# Substitutions in a minibinder for cytochrome c-552

The target is cytochrome c-552 from Pseudomonadota.

Target sequence: MNNRKHFRHVVASALVLLTTTPNIWAAEVSGADLFTNTCAACHGDAGVGIPGLAPPLQNAELWQRLGSKGNEYIAGVMTAGLSGTITVDGIKYQAMVMPPQSMVESEELVKIAEYVLTTLNGSDALPDVVLIDKLKATPLSHKELRAIREQK

Starting minibinder: SPLELEILKFRSYVFQFISLQKYEKTKDKERYKEFLKELYESTDYNRKEFREEVKKIPPKSEEERELMEKMVNGLDEIYEILKKKVEEVER

Modelled complex:
């Protein structure tokens, strides 16, 4: 049985299936991958922190306490950086310098923030590209960011 | 292990320095100067602490000894580069 006619119908059906599937580029970079490549050097894999160096970003108390301000806080820290001393669960992080990440594309920062807030902490208070672009143009001071962190 | 923690700390110090170099290329002069000053002061504090922490770890091999020496010297080199950059900006 030579299936040239059947083969054409099978090939045409396969081509239609390929053209009707969502255009998924296999190289779309996840928020988790972006976090690993950008943040985990200091914050550890999955944001578990590194004792004496960088606080954990798995910190449900922080993100719940900040509530709707969480989007401004994470966007502000990513765009302006953060410096000084903070305390997390009784551990002091002294002479801390978190570098600004303002050279990372704003859409990528949104994906990182989504990973940290939603995936790691179950928060719905996500920044969007508009907020991140605003804070890149007019960064919050580190004093303002520490004040947001310490509210309530 | 204690050495693994010091390696993680050193990687972070290098990452901070690389981030400054990327920021310098963007020529946002106000943000660069602020970041440079903060990193200079932080690195001065951290290099002293790092040296004392590493000094307490007996090396288990020649390879470990060389790594530990390279890390301490590398952070001191980063500090000296930052010091020069601060001096240039303050002129």
């Amino acid at each position: 049985m030579n299936n040239r006619k059947h083969f054409r119908h099978v090939v045409a059906s396969a081509l239609v299936l390929l053209t009707t599937t969502p255009n998924i580029w296999a190289a779309e970079v996840s928020g988790a991958d972006l976090f690993t490549n950008t943040c985990a050097a200091c914050h550890g894999d999955a944001g578990v922190g590194i004792p004496g160096l960088a606080p954990p970003l798995q910190n449900a108390e922080l993100w719940q306490r900040l509530g709707s301000k969480g989007n401004e806080y994470i966007a502000g820290v990513m765009t302006a950086g953060l410096s000084g001393t903070i305390t997390v669960d009784g551990i002091k992080y002294q002479a801390m310098v978190m570098p600004p990440q303002s050279m990372v594309e704003s859409e990528e920062l949104v994906k990182i923030a989504e990973y940290v807030l939603t995936t790691l902490n179950g928060s719905d208070a996500l920044p969007d590209v508009v907020l991140i672009d605003k804070l890149k143009a007019t960064p919050l001071s580190h004093k303002e960011l520490r004040a947001i962190r310490e509210q309530k | 292990s204690p050495l693994e923690l010091e390696i993680l700390k050193f990687r972070s110090y290098v990452f901070q320095f690389i981030s400054l170099q990327k920021y310098e290329k963007t020529k946002d002069k106000e943000r660069y100067k602020e970041f440079l000053k903060e990193l200079y002061e932080s690195t001065d504090y951290n290099r002293k602490e790092f040296r004392e922490e590493v000094k307490k770890i007996p090396p288990k091999s020649e390879e470990e000894r060389e790594l530990m020496e390279k890390m301490v010297n590398g952070l001191d080199e980063i500090y000296e580069i930052l010091k020069k950059k601060v001096e240039e900006v303050e002129r």

All structures and binding effects described here are computed predictions, not measurements.

## E to Q at position 38

Changing E to Q at position 38, in the binder's second helix, leaves predicted binding about level with the starting design. Neither has a reliable placement on the target, so removing the charge cannot be interpreted through contacts. The starting design remains the current lead.

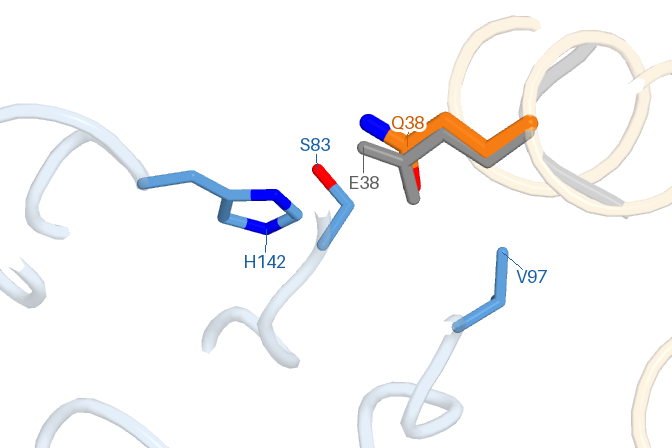
E to Q at position 38 near target S83, V97 and H142, with the old binder overlaid on the new pose, the old side chain gray, the new one orange and target residues blue. These views use one predicted model apiece and draw its polar contacts as dashes; a bond that most other predictions lack is treated as absent in the text.

## S to Q at position 42

The candidate with S to Q at position 42, also in helix 2, scores below the current lead. Glutamine is longer than serine, but both poses are too uncertain to show why that matters.

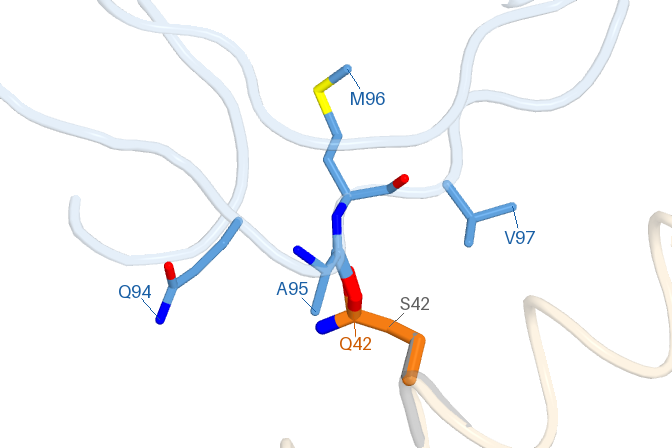
S to Q at position 42 beside target Q94, A95, M96 and V97, with the old binder overlaid on the new pose.

## K to V at position 22

Substituting K to V at position 22, in helix 1, makes little predicted difference. A small hydrophobic side chain replaces a long, charged one without settling the binder's placement, and the current lead stays.

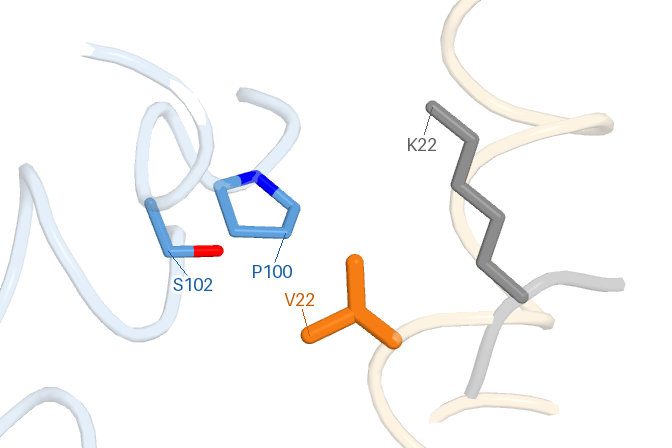
K to V at position 22 near target P100 and S102, with the old binder overlaid on the new pose.

## E to D at position 38

With E to D at position 38, the candidate is expected to be a stronger binder and becomes the current lead. It now has a well-defined pose, in which its D38 rests against target S83 and hydrogen-bonds to it. Since glutamine, about as long as glutamate, made no difference, the shorter reach of aspartate probably suits this spot.

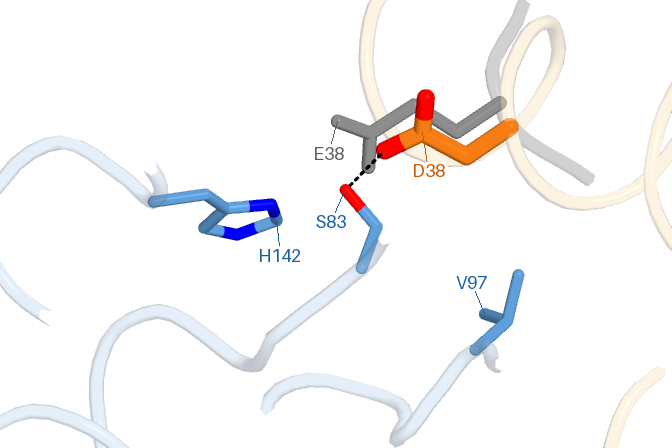
E to D at position 38, shown with target S83, V97 and H142.

## K to Q at position 9 and S to G at position 19

Together, K to Q at position 9 and S to G at position 19 bring a large predicted loss. In the current lead's first helix, K9 hydrogen-bonds to the backbone of target P51 and S19 lies against target P99. The candidate has no dependable pose. Losing the lysine could be responsible, as could a helix-loosening glycine, and the pair is not carried forward.

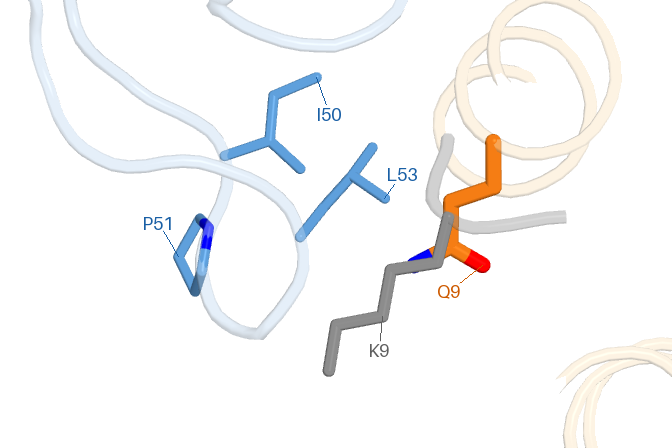
K to Q at position 9, shown with target I50, P51 and L53.

## K to L at position 9 and F to W at position 15

Pairing K to L at position 9 with F to W at position 15 ranks lower than the current lead. The pose again becomes uncertain. Leucine cannot make the lysine's hydrogen bond to target P51, and tryptophan adds bulk where binder F15 only grazes target T38. Both unsettled pairs remove K9, which suggests it matters, though neither isolates it.

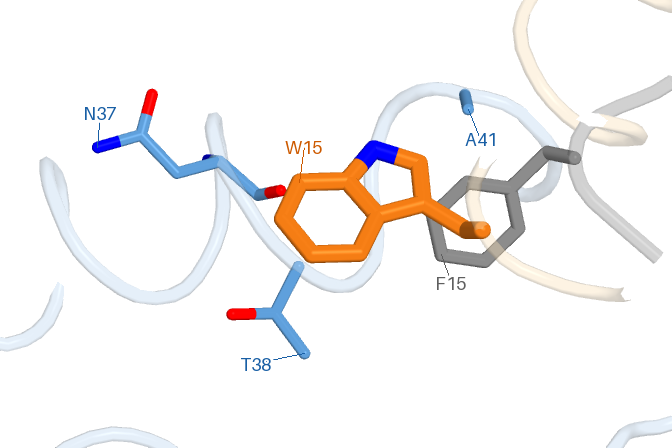
F to W at position 15 near target N37, T38 and A41, with the candidate overlaid on the earlier design's pose.

## T to S at position 26

The substitution T to S at position 26, in a binder loop, is expected to help, and this candidate becomes the current lead. Threonine and serine both just brush target M103, so the contacts do not explain the gain.

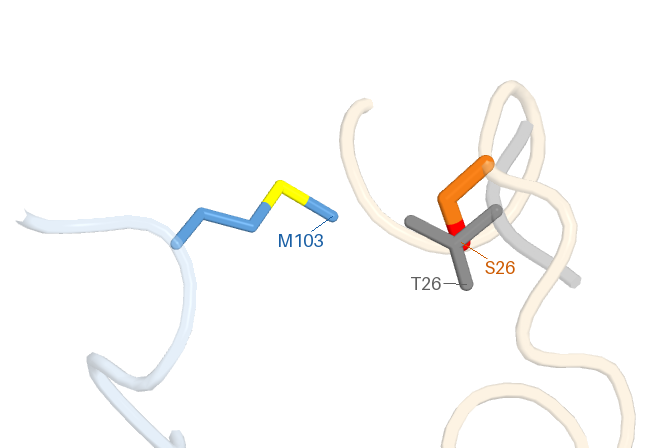
T to S at position 26, shown with target M103.

## R to W at position 31 and F to Q at position 35

A candidate combining R to W at position 31 and F to Q at position 35, both in helix 2, scores far below the current lead. Binder R31 hydrogen-bonds to target S102 and the backbone of K136, whereas tryptophan simply leans on target P139. Binder F35 covers the nonpolar target residues V97, P99 and P100, while glutamine sits against target H142 instead. Binder Q16 also loses its hydrogen bond to the target's V97 backbone. Polar and hydrophobic contacts go together, so their shares of the loss are unclear.

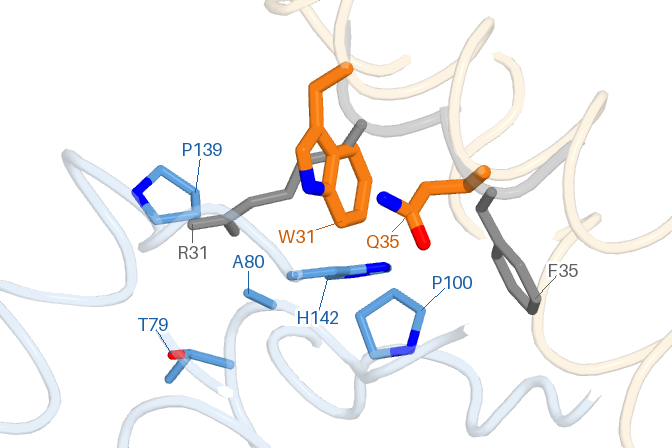
R to W at position 31 and F to Q at position 35 among target T79, A80, P100, P139 and H142, with the old binder overlaid on the new pose.

## R to Q at position 31

On its own, R to Q at position 31 is expected to make a much weaker binder. The hydrogen bonds to target S102 and K136 disappear, leaving faint contact with target T79, A80, P100 and P139. Arginine's length and its several hydrogen-bond donors probably let it bridge groups that glutamine cannot. R31 is kept.

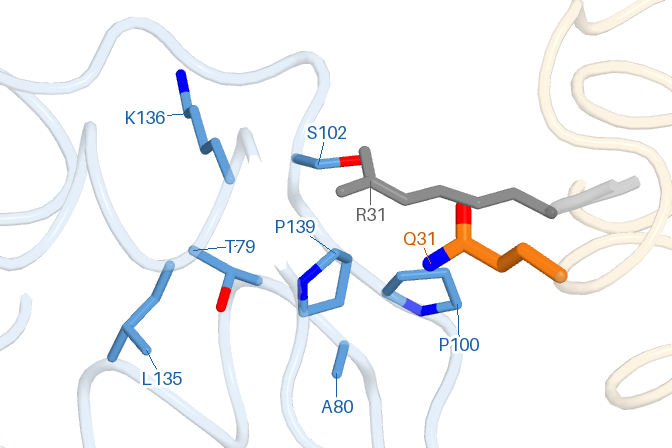
R to Q at position 31, shown with target T79, A80, P100, S102, L135, K136 and P139.

## F to Y at position 15 and R to K at position 31

Making F to Y at position 15 along with R to K at position 31 gives a predicted loss. The binder's F15 rests on target A41, and tyrosine instead hydrogen-bonds to the backbone of target T38. Lysine keeps the positive charge but loses arginine's hydrogen bonds, only skimming target A80 and P139. Charge alone seems insufficient at 31, although the tyrosine's effect cannot be separated.

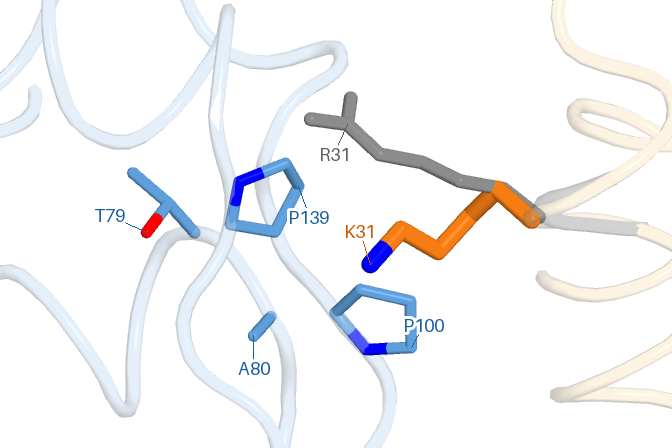
R to K at position 31 near target T79, A80, P100 and P139, with the old binder overlaid on the new pose.

## Q to N at position 16

Shortening Q to N at position 16, in helix 1, is expected to hurt. Binder Q16 hydrogen-bonds to the backbone of target V97 and presses against target P99. Asparagine has the same amide but apparently falls short, making only glancing contact with either. The current lead is unchanged.

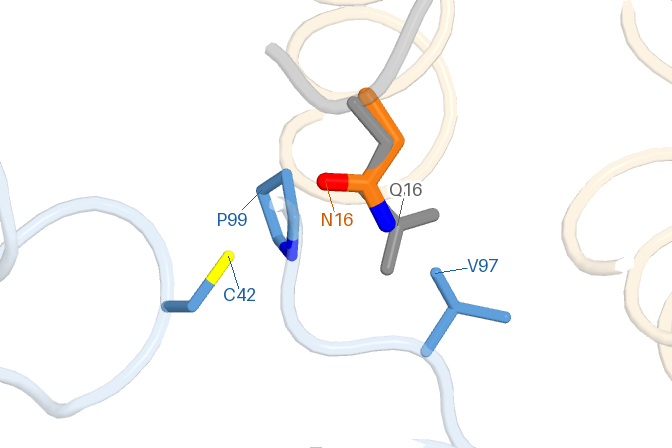
Q to N at position 16, shown with target C42, V97 and P99.

## Q to M at position 16

With Q to M at position 16, the candidate ranks higher and takes over as the current lead. Methionine gives up the hydrogen bond and nestles against target V97 and P99. Elsewhere, binder K9, R31 and D38 gain close contact with target G52, S102 and V97, respectively. Taken with the asparagine result, this suggests that reach and nonpolar surface matter more here than an amide.

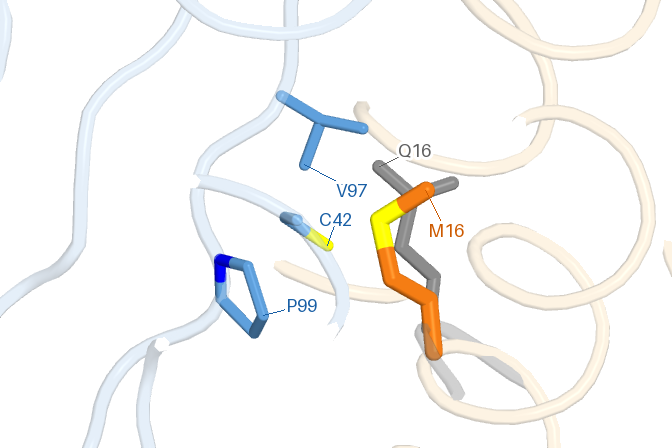
Q to M at position 16, shown with target C42, V97 and P99.

## L to F at position 39

Changing L to F at position 39, in helix 2, scores about the same as the current lead. Both side chains touch target V97 only lightly, so the ring appears to add no useful contact. L39 stays.

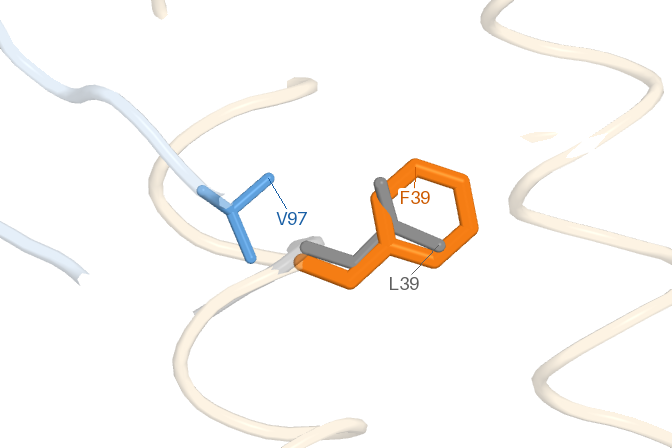
L to F at position 39, shown with target V97.

## S to A at position 12 and S to I at position 19

Two helix 1 substitutions, S to A at position 12 and S to I at position 19, yield a predicted gain, and both enter the current lead. Alanine loses serine's hydrogen bond to the backbone of target A41 but stays against target L53. Isoleucine turns a marginal contact with target P99 into a firm one, and binder R31 now also lies against target K136. Nonpolar side chains plausibly suit these leucine and proline surfaces, but neither substitution can be credited alone.

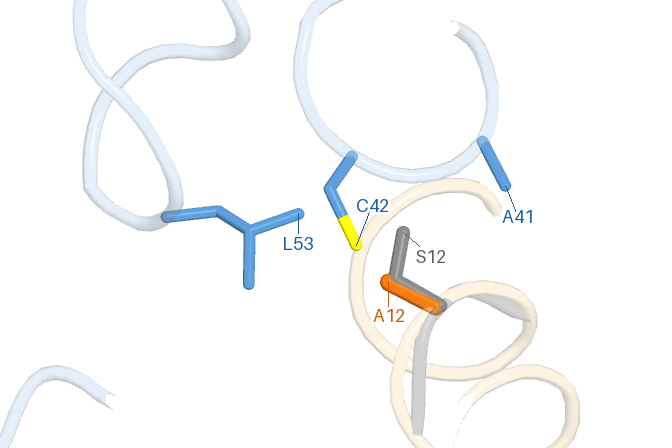
S to A at position 12 near target A41, C42 and L53, with the old binder overlaid on the new pose.

## I to Q at position 78

The candidate carrying I to Q at position 78, in helix 3, ranks level with the current lead and is not adopted. Neither residue makes consistent contact with the target. Binder Y13 picks up contact with target L53, with no evident benefit.

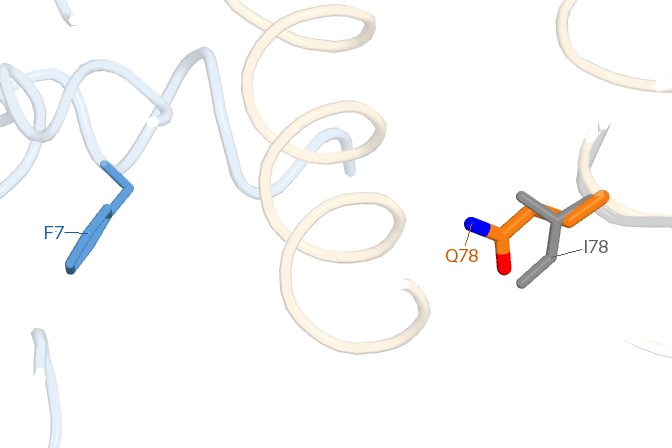
I to Q at position 78, shown with target F7.

## F to H at position 15

Substituting F to H at position 15 leaves predicted binding essentially unchanged. Phenylalanine lies against target T38 and A41, while histidine keeps only A41. Binder M16 gains contact with target C42, which may compensate. The current lead retains F15.

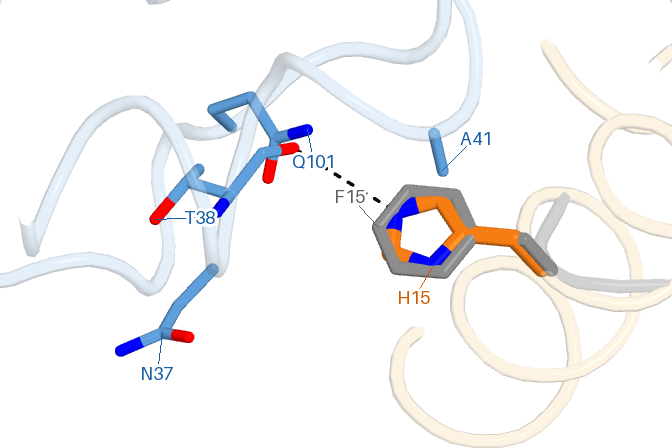
F to H at position 15, shown with target N37, T38, A41 and Q101.

## L to R at position 8

Replacement of L to R at position 8, in helix 1, brings neither a predicted gain nor a loss. Both residues rest on target I50, with arginine's carbon chain perhaps standing in for leucine. L8 stays.

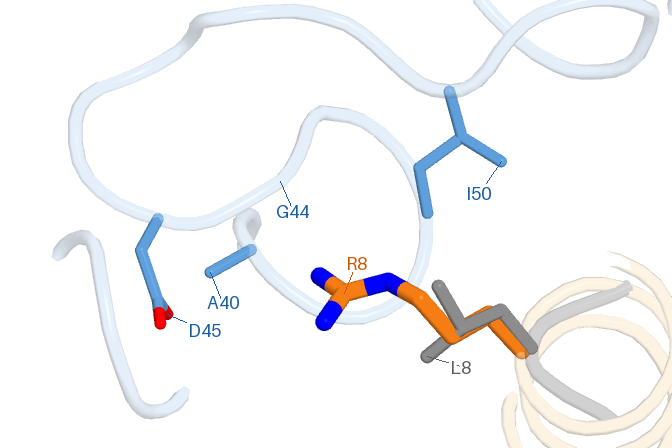
L to R at position 8, shown with target A40, G44, D45 and I50.

## The final design

The best design overall carries E to D at position 38, T to S at 26, Q to M at 16, S to A at 12 and S to I at 19. It ranks far higher than the starting design, and its interface is predicted with confidence.

Final sequence: SPLELEILKFRAYVFMFIILQKYEKSKDKERYKEFLKDLYESTDYNRKEFREEVKKIPPKSEEERELMEKMVNGLDEIYEILKKKVEEVER

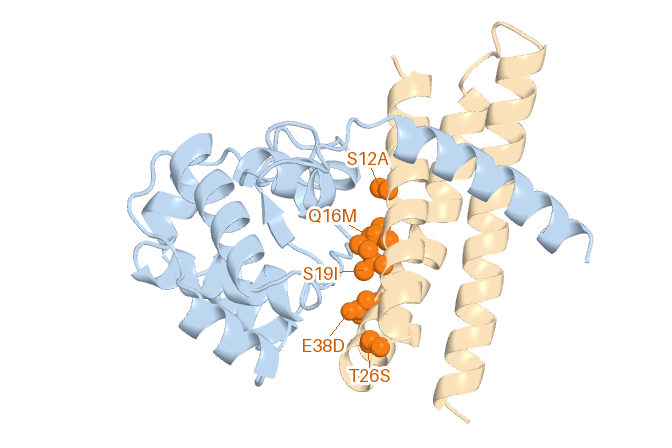
The final complex, with the target pale blue, the binder pale orange and side chains that differ from the start as orange spheres.

## What this target wants from a binder

The predictions favor nonpolar cover for target V97, P99 and P100, supplied by binder M16, I19 and F35. Position 16 does best with a long hydrophobic side chain, while the evidence at 19 and 35 comes from paired substitutions. Along helix 1, binder L5, L8, K9 and A12 meet the target's I50 to L53 loop, and binder F15 meets target T38 and A41. Positions 8 and 15 tolerate arginine and histidine, respectively.

Among polar contacts, the predictions most clearly favor arginine at 31. In the final design it hydrogen-bonds to target S102 and the backbones of T79, L135 and K136. They also favor a short aspartate at 38 beside target S83, and serine at 26 for unclear reasons. Binder Y23 hydrogen-bonds to target P100 and S102, and binder S42 and N46 to the backbone of target A95, though Y23 and N46 are untested.

The predictions argue against replacing R31, shortening position 16 to asparagine or lengthening 42 to glutamine. Removing K9 or F35, or placing glycine at 19, also looks risky, although each is tested only alongside another substitution.